Client: How can a binder cover exposed hydrophobic side chains when they are ringed by lysine and arginine? That is the problem at this site on aspartyl-tRNA amidotransferase.

Target: MSLAEQINQDFLVAFKSKNSDVVAVLRMLKSSLTNKEIEKKLPKSEALSDDDVIAIIKSEIKKRKDSYTSYTEANRNDLAEKEEQEIKILEKYLPEQMSDDQIKDIVLQVVTETGASSPADFGKVMGAVMAQTKNQADGQLVSSLVKAVLAK

Starting minibinder: GSKNYSKAYIEREIEEAAEDLISVMPEDPEDLSDDAKNEIASDIAEYFVKEGIITEEQKEEYKAVALAAILRQIEILAEEKRRNQ

This is the structural model for those sequences.
Amino acid sequence: MSLAEQINQDFLVAFKSKNSDVVAVLRMLKSSLTNKEIEKKLPKSEALSDDDVIAIIKSEIKKRKDSYTSYTEANRNDLAEKEEQEIKILEKYLPEQMSDDQIKDIVLQVVTETGASSPADFGKVMGAVMAQTKNQADGQLVSSLVKAVLAK
Amino acid sequence: GSKNYSKAYIEREIEEAAEDLISVMPEDPEDLSDDAKNEIASDIAEYFVKEGIITEEQKEEYKAVALAAILRQIEILAEEKRRNQ
């Protein structure tokens, strides 16, 4: 079952259970998926790839993390809590994330395999690490680790 | 809290909610009983009350709008099935 199908199934369950907070988040997510389908000109019978769905979910989570920080800094913990609840709903659909140590090991392995030795090699190393870690690693963390390794 | 939403905005939201539900139902929507369609319409109106988009006093008016939206979505899916056969 694709991730898009899982989201549709969960939406129906949440609606029948009258879980309106989950319904609202999943309706927003389904709208974002539909917009992406239109952008990619997918036929109506074709679902988005899991990779596309995960990218959309990560974008929606990032927006909510930014809002969470803003609300916390403004002492609006009521609004920050709502953002946190929505992040938890969305995180359900993400694959298990790699630990910092797992990412570091991959960075060191790629640097060795490519013969990278200087900051000029950043793009080559970054591309290879992102292809290997895919949806299981934060891109900003990977970037900072690659920069740190190549600066030595 | 409740905001003063336009009738056109509310009707568009109801249409989208009906599409979201009807498009993902496991059974053939054409096989839904009248009682099931009315229950879904009531649930859609109640959802928008909980979201603060309509008031409790507006619930019955927009329940009727939701039922009409459900019937339109069922016909759209039935027509799409006939074209794809």

Consultant: It has to bury greasy surface without stranding charges away from water. All structures and outcomes here are computed from models, not measured. Each variant edits the incumbent, the best binder so far.

Client: Is E19→L + Y47→N + F48→L likely to harm binding? On binder helix 2, Y47 lies against target S20, V23 and R27, and F48 grazes R27. E19 has no steady partner.

Consultant: Yes, likely very harmful, with no reliable binding mode. Losing both aromatic rings may hollow out the interface and its support.

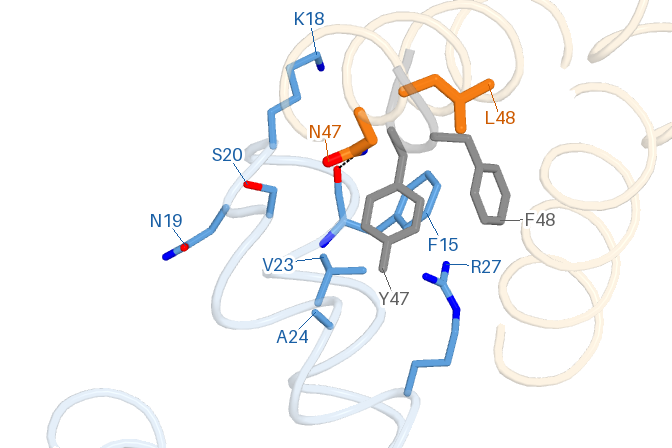
Y47→N + F48→L near target V23 and R27, with old side chains gray, new ones orange and target residues blue. Each close-up shows one of several predicted models, with close polar atoms joined by dashes; some don't hold up in repeat predictions, and the text doesn't count them.

Client: Tighter, looser or the same with G1→S + V24→S + E46→D + Y47→F? Besides Y47's contacts, V24 meets target N8 and E46 brushes K18; G1 is free.

Consultant: Far looser, as predicted, with no convincing placement. The contacts don't reveal which edit is responsible.

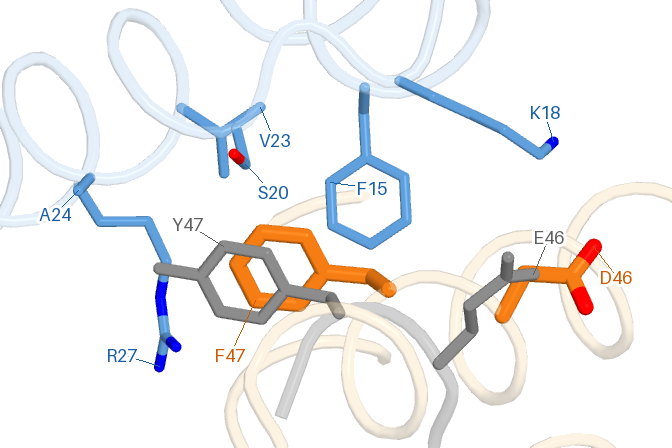
Y47→F + E46→D near target K18, S20 and V23.

Client: Would E13→K + D20→K + E80→Y be preferred? E13 and D20 pair with target R27, and E80 with K44. D20 also touches target F11 and K30.

Consultant: No, predictions strongly favor the incumbent, and the variant finds no settled position. Lysines facing a positive patch probably repel it.

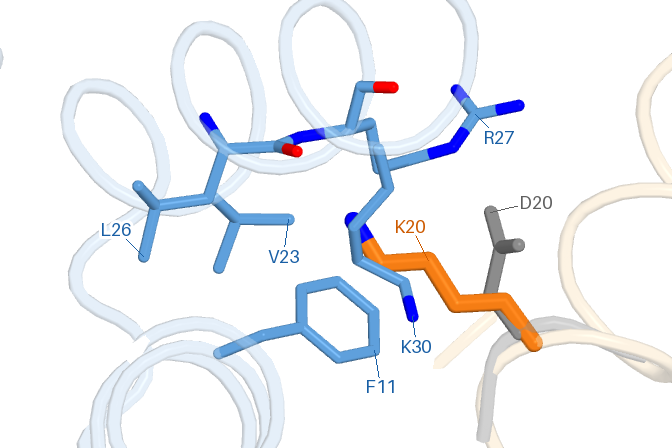
D20→K near target F11, R27 and K30.

Client: Tell me whether D20→V + V24→Q + F48→D + E80→W affects binding. The old residues reach target N8, F11, R27, K30 and K44.

Consultant: It seems to: predicted binding weakens sharply, leaving no dependable complex. Removing salt-bridging acids and putting charge at a possibly buried position could both hurt.

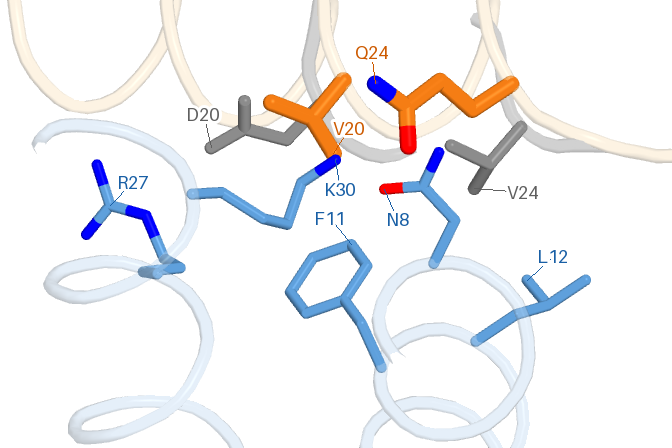
D20→V + V24→Q near target N8, F11 and R27.

Client: Is A17→D + M25→L + Y47→F + K50→H likely to hurt? Y47 aside, these only skim the target: A17 at R27, M25 at L12, K50 at K18 and S20.

Consultant: No, it likely helps, and becomes the incumbent. D17 pairs with target R27 and touches F15, while loop residue L25 covers L12. F47 meets target F15, K18 and V23; H50 rests on K18 and, like binder E51, hydrogen-bonds to S20. Better hydrophobic coverage may outweigh the salt bridges lost by binder E13, D20 and D43.

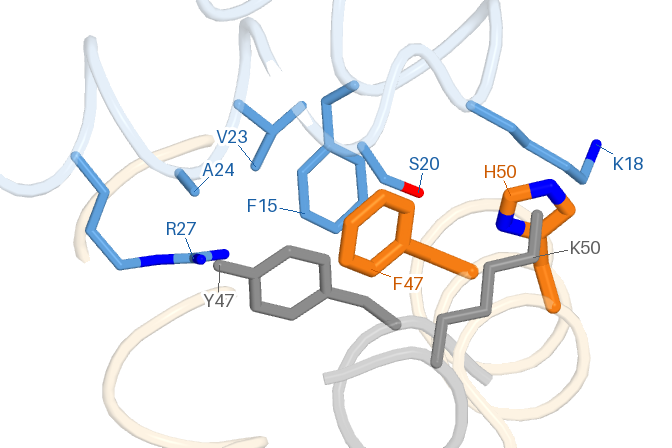
Y47→F + K50→H near target F15, K18 and S20.

Client: Your verdict on D17→N + D43→I + E51→K + E80→M? D17, E51 and E80 engage target R27, S20 and K44 respectively; D43 grazes F15 and K16.

Consultant: About the same in prediction, so the incumbent stays. N17 hydrogen-bonds to target R27, I43 covers F15 and K16, K51 touches S20, and M80 skims K44. Added packing, with binder D20 regaining R27, may offset the lost charge pairs.

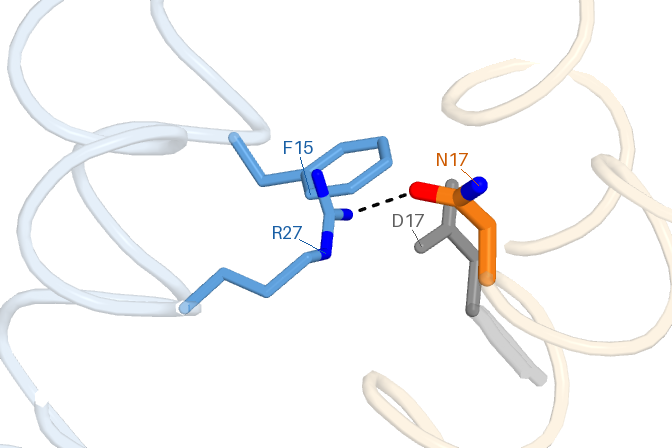
D17→N near target F15 and R27.

Client: Would D20→Y + V24→T + F47→E beat the incumbent? D20 touches target F11 and K30, V24 meets N8 and makes a backbone hydrogen bond with Q9, and F47 covers F15, K18 and V23.

Consultant: No, it is predicted to be far worse, without a credible fit. Charge against hydrophobic surface is plausibly costly, and tyrosine may crowd its neighbors.

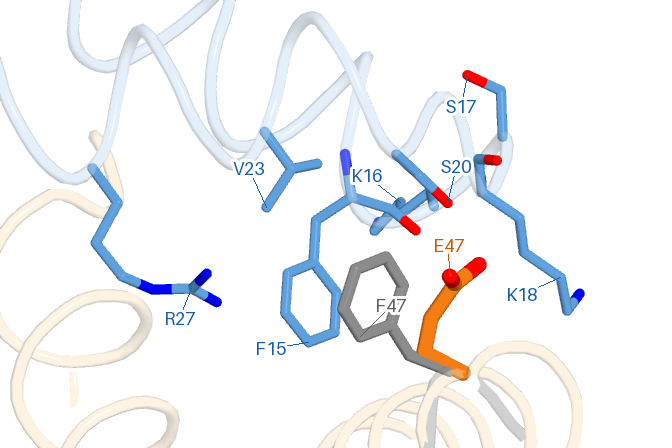
F47→E near target F15, K18 and V23.

Client: Is H50→K + E51→Q likely to be harmful? Both old residues hydrogen-bond to target S20, and H50 leans on K18.

Consultant: Yes, likely severely so; no trustworthy arrangement emerges. Making the binder more positive beside target K18 may be the cause.

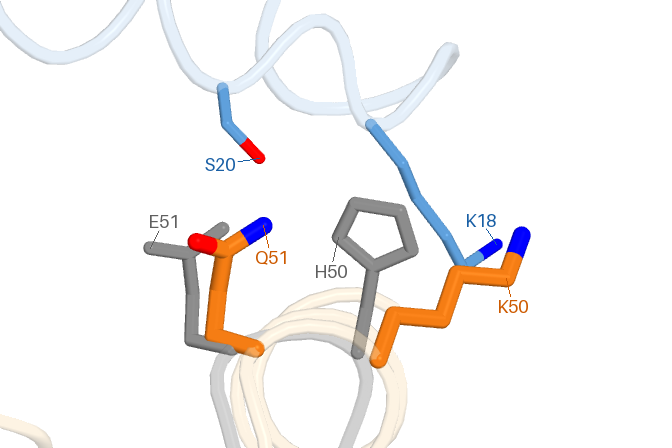
H50→K + E51→Q near target K18 and S20.

Client: Tighter, looser or unchanged for D20→E + V24→T + F47→W + E51→Q? The old residues' target partners include F11, N8, F15 and S20, respectively.

Consultant: Much looser in the models, with placement uncertain. These edits look conservative, but the longer acid or larger ring may not fit.

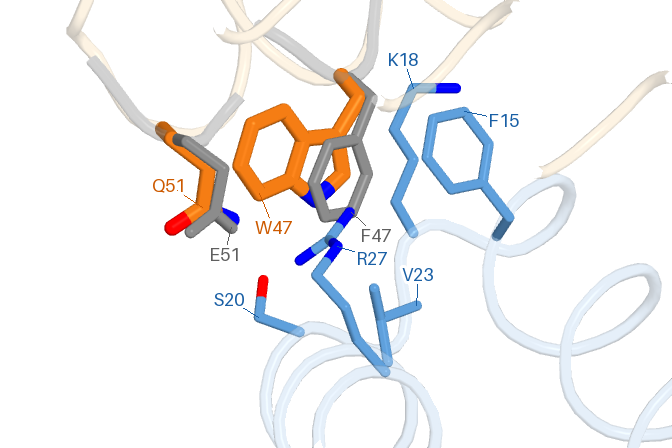
F47→W + E51→Q near target F15, S20 and V23.

Client: Would D17→E + V24→N + D43→N + F47→M be preferred? D17 pairs with target R27, V24 meets N8, D43 grazes F15 and F47 covers it.

Consultant: No, the incumbent is expected to bind better. The binder shifts: E17 keeps target R27, N24 skims L12, N43 meets F15 and K18, and M47 lies on V23 and R27. Positions 17 and 47 both leave target F15, which may cost more than new salt bridges elsewhere repay.

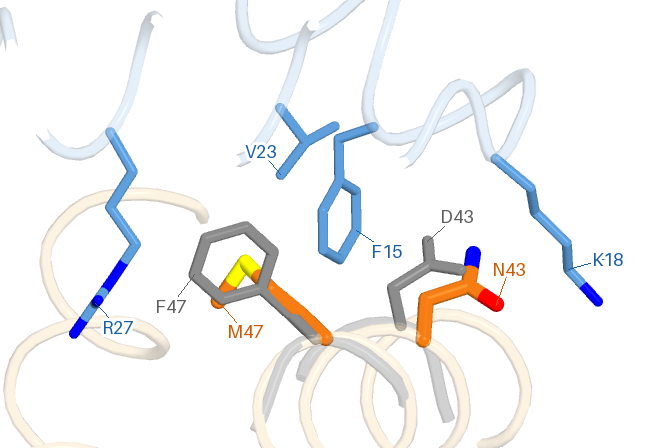
F47→M + D43→N near target F15, K18 and V23.

Client: Does D20→S + H50→D affect binding? D20 sits against target F11 and K30, and H50 against K18 and S20.

Consultant: It seems to: modelled binding weakens. The new serine keeps target F11 and hydrogen-bonds to K30, but D50 has no lasting contact. The binder shifts, and its E46 and E51 lose target K18 and S20, suggesting that this edge has loosened.

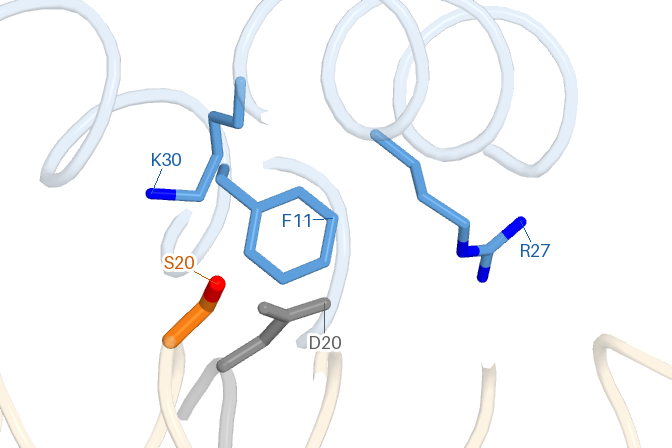
D20→S near target F11, R27 and K30.

Client: Is L25→F + E46→I + E51→A + E80→R likely to do harm? The old residues engage target L12, K18, S20 and K44, in that order.

Consultant: Yes, likely a great deal, and no clear complex results. Stripping acids that face a lysine-rich surface is a plausible reason.

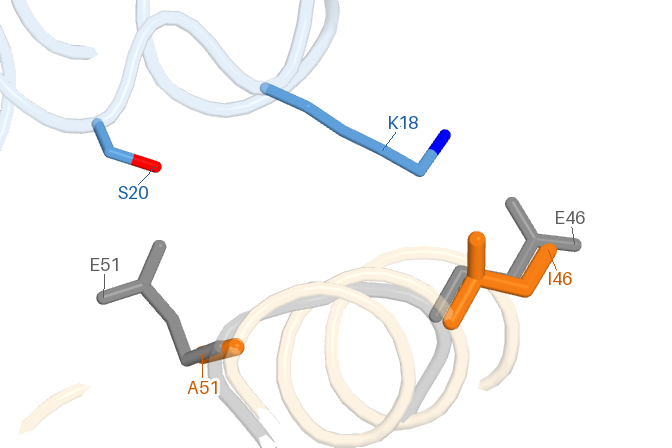
E51→A + E46→I near target K18 and S20.

Client: What is the verdict on S23→T + V24→S, in helix 1? S23 brushes target K30; V24 contacts N8 and Q9.

Consultant: Tighter, by prediction, and both edits carry forward. T23 only skims target N8 and K30, whereas S24 nestles against N8 and L12 and hydrogen-bonds to K30. Binder D20 also regains target R27. A small hydroxyl seems to suit this polar rim, so the earlier loss involving V24→S may reflect its companion edits or the different background.

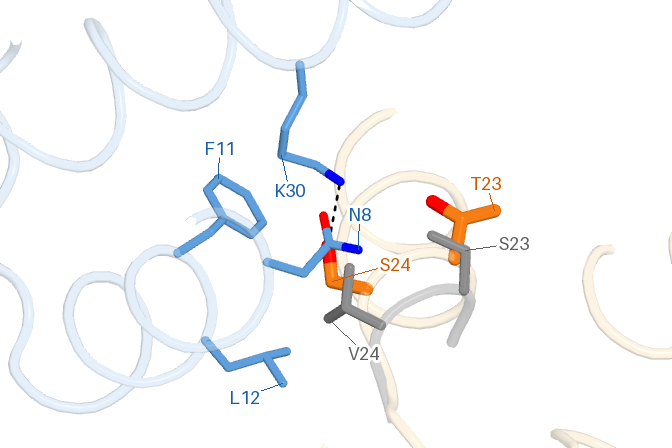
S23→T + V24→S near target N8, L12 and K30.

Client: Would D17→H + E46→D + E60→A be favored? D17 touches target F15 and pairs with R27, E46 pairs with K18, and E60 on helix 3 has no steady contact.

Consultant: Yes, it is predicted to bind better and takes over as incumbent. H17 lies against target F15 and R27, hydrogen-bonding to the arginine, while binder E16 supplies a salt bridge to it. D46 only grazes target K18, and A60 stays uninvolved. The ring may add packing while keeping a polar bond, though its effect isn't isolated.

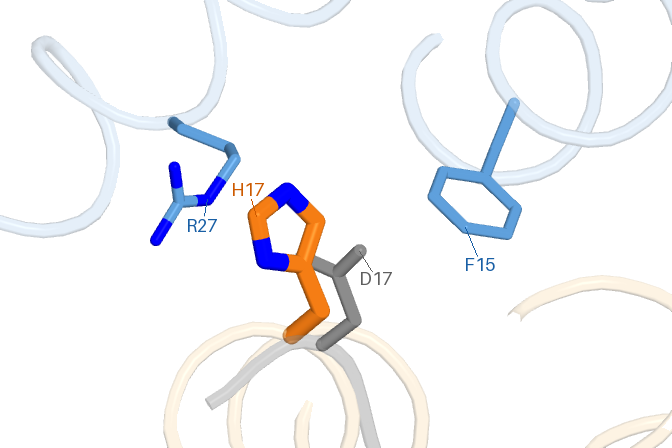
D17→H near target F15 and R27.

Client: Tell me whether E13→I + D20→N + L21→N + S24→N matters. E13 brushes target R27, D20 pairs with it, L21 covers F11 and F15, and S24 bonds to K30.

Consultant: Apparently so: computed binding falls steeply, with no well-defined docking. A polar amide probably makes a poor substitute for leucine against those rings, and neutralizing D20 may compound it.

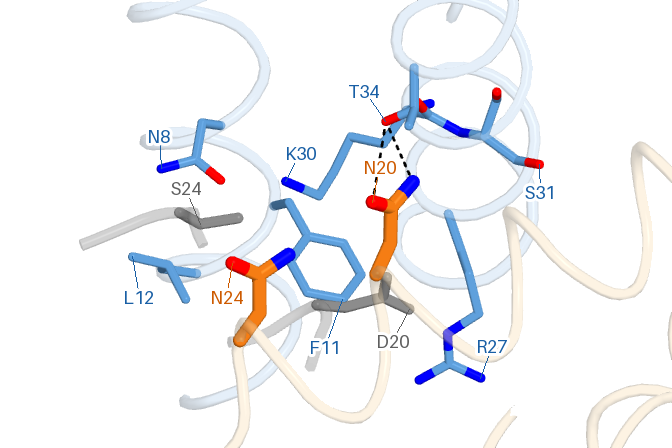
D20→N + S24→N near target F11, R27 and K30.

Client: Is E16→M + H17→D likely to be harmful? Both old residues engage target R27, and H17 also touches F15.

Consultant: Yes, likely harmful. D17 touches target F15 and pairs with R27, but M16 holds nothing steadily. An acid alone seems to serve the arginine less well than an acid beside a ring.

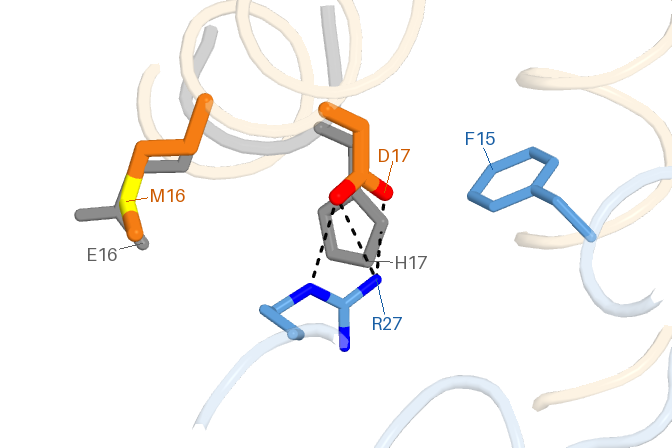
E16→M + H17→D near target F15 and R27.

Client: Which design comes out best?

Consultant: The one carrying A17→H + S23→T + V24→S + M25→L + E46→D + Y47→F + K50→H + E60→A. Its modelled interface is confident, and it is predicted to bind far better than the start.

Final design: GSKNYSKAYIEREIEEHAEDLITSLPEDPEDLSDDAKNEIASDIADFFVHEGIITEEQKAEYKAVALAAILRQIEILAEEKRRNQ

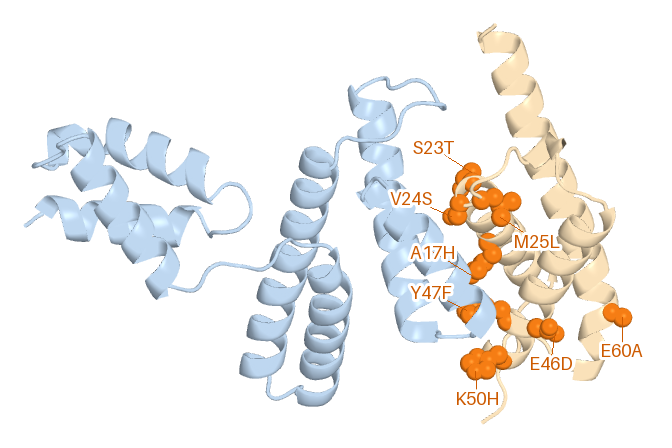
The final complex, with the target pale blue, the binder pale orange and changed side chains as orange spheres.

Client: So what does this target want from a binder?

Consultant: The predictions favor a hydrophobic center: binder L21, I44 and F47 around target F15, with L21 also reaching F11, F47 reaching V23, and L25 covering L12. They favor surrounding target R27 with acids at binder positions 16 and 20 and histidine at 17, and offering target K30 a small hydroxyl at 24.

At the rim, binder H50 and E51 meet target K18 and S20, E39 and D43 pair with target K16, and E80 pairs with target K44. Some rim acids appear replaceable when packing compensates.

The predictions argue against lysines facing target R27, polar replacements at binder 21 or 47, extra bulk at 20 or 47, and giving up H50. Since every variant combines edits, each of these preferences remains an inference.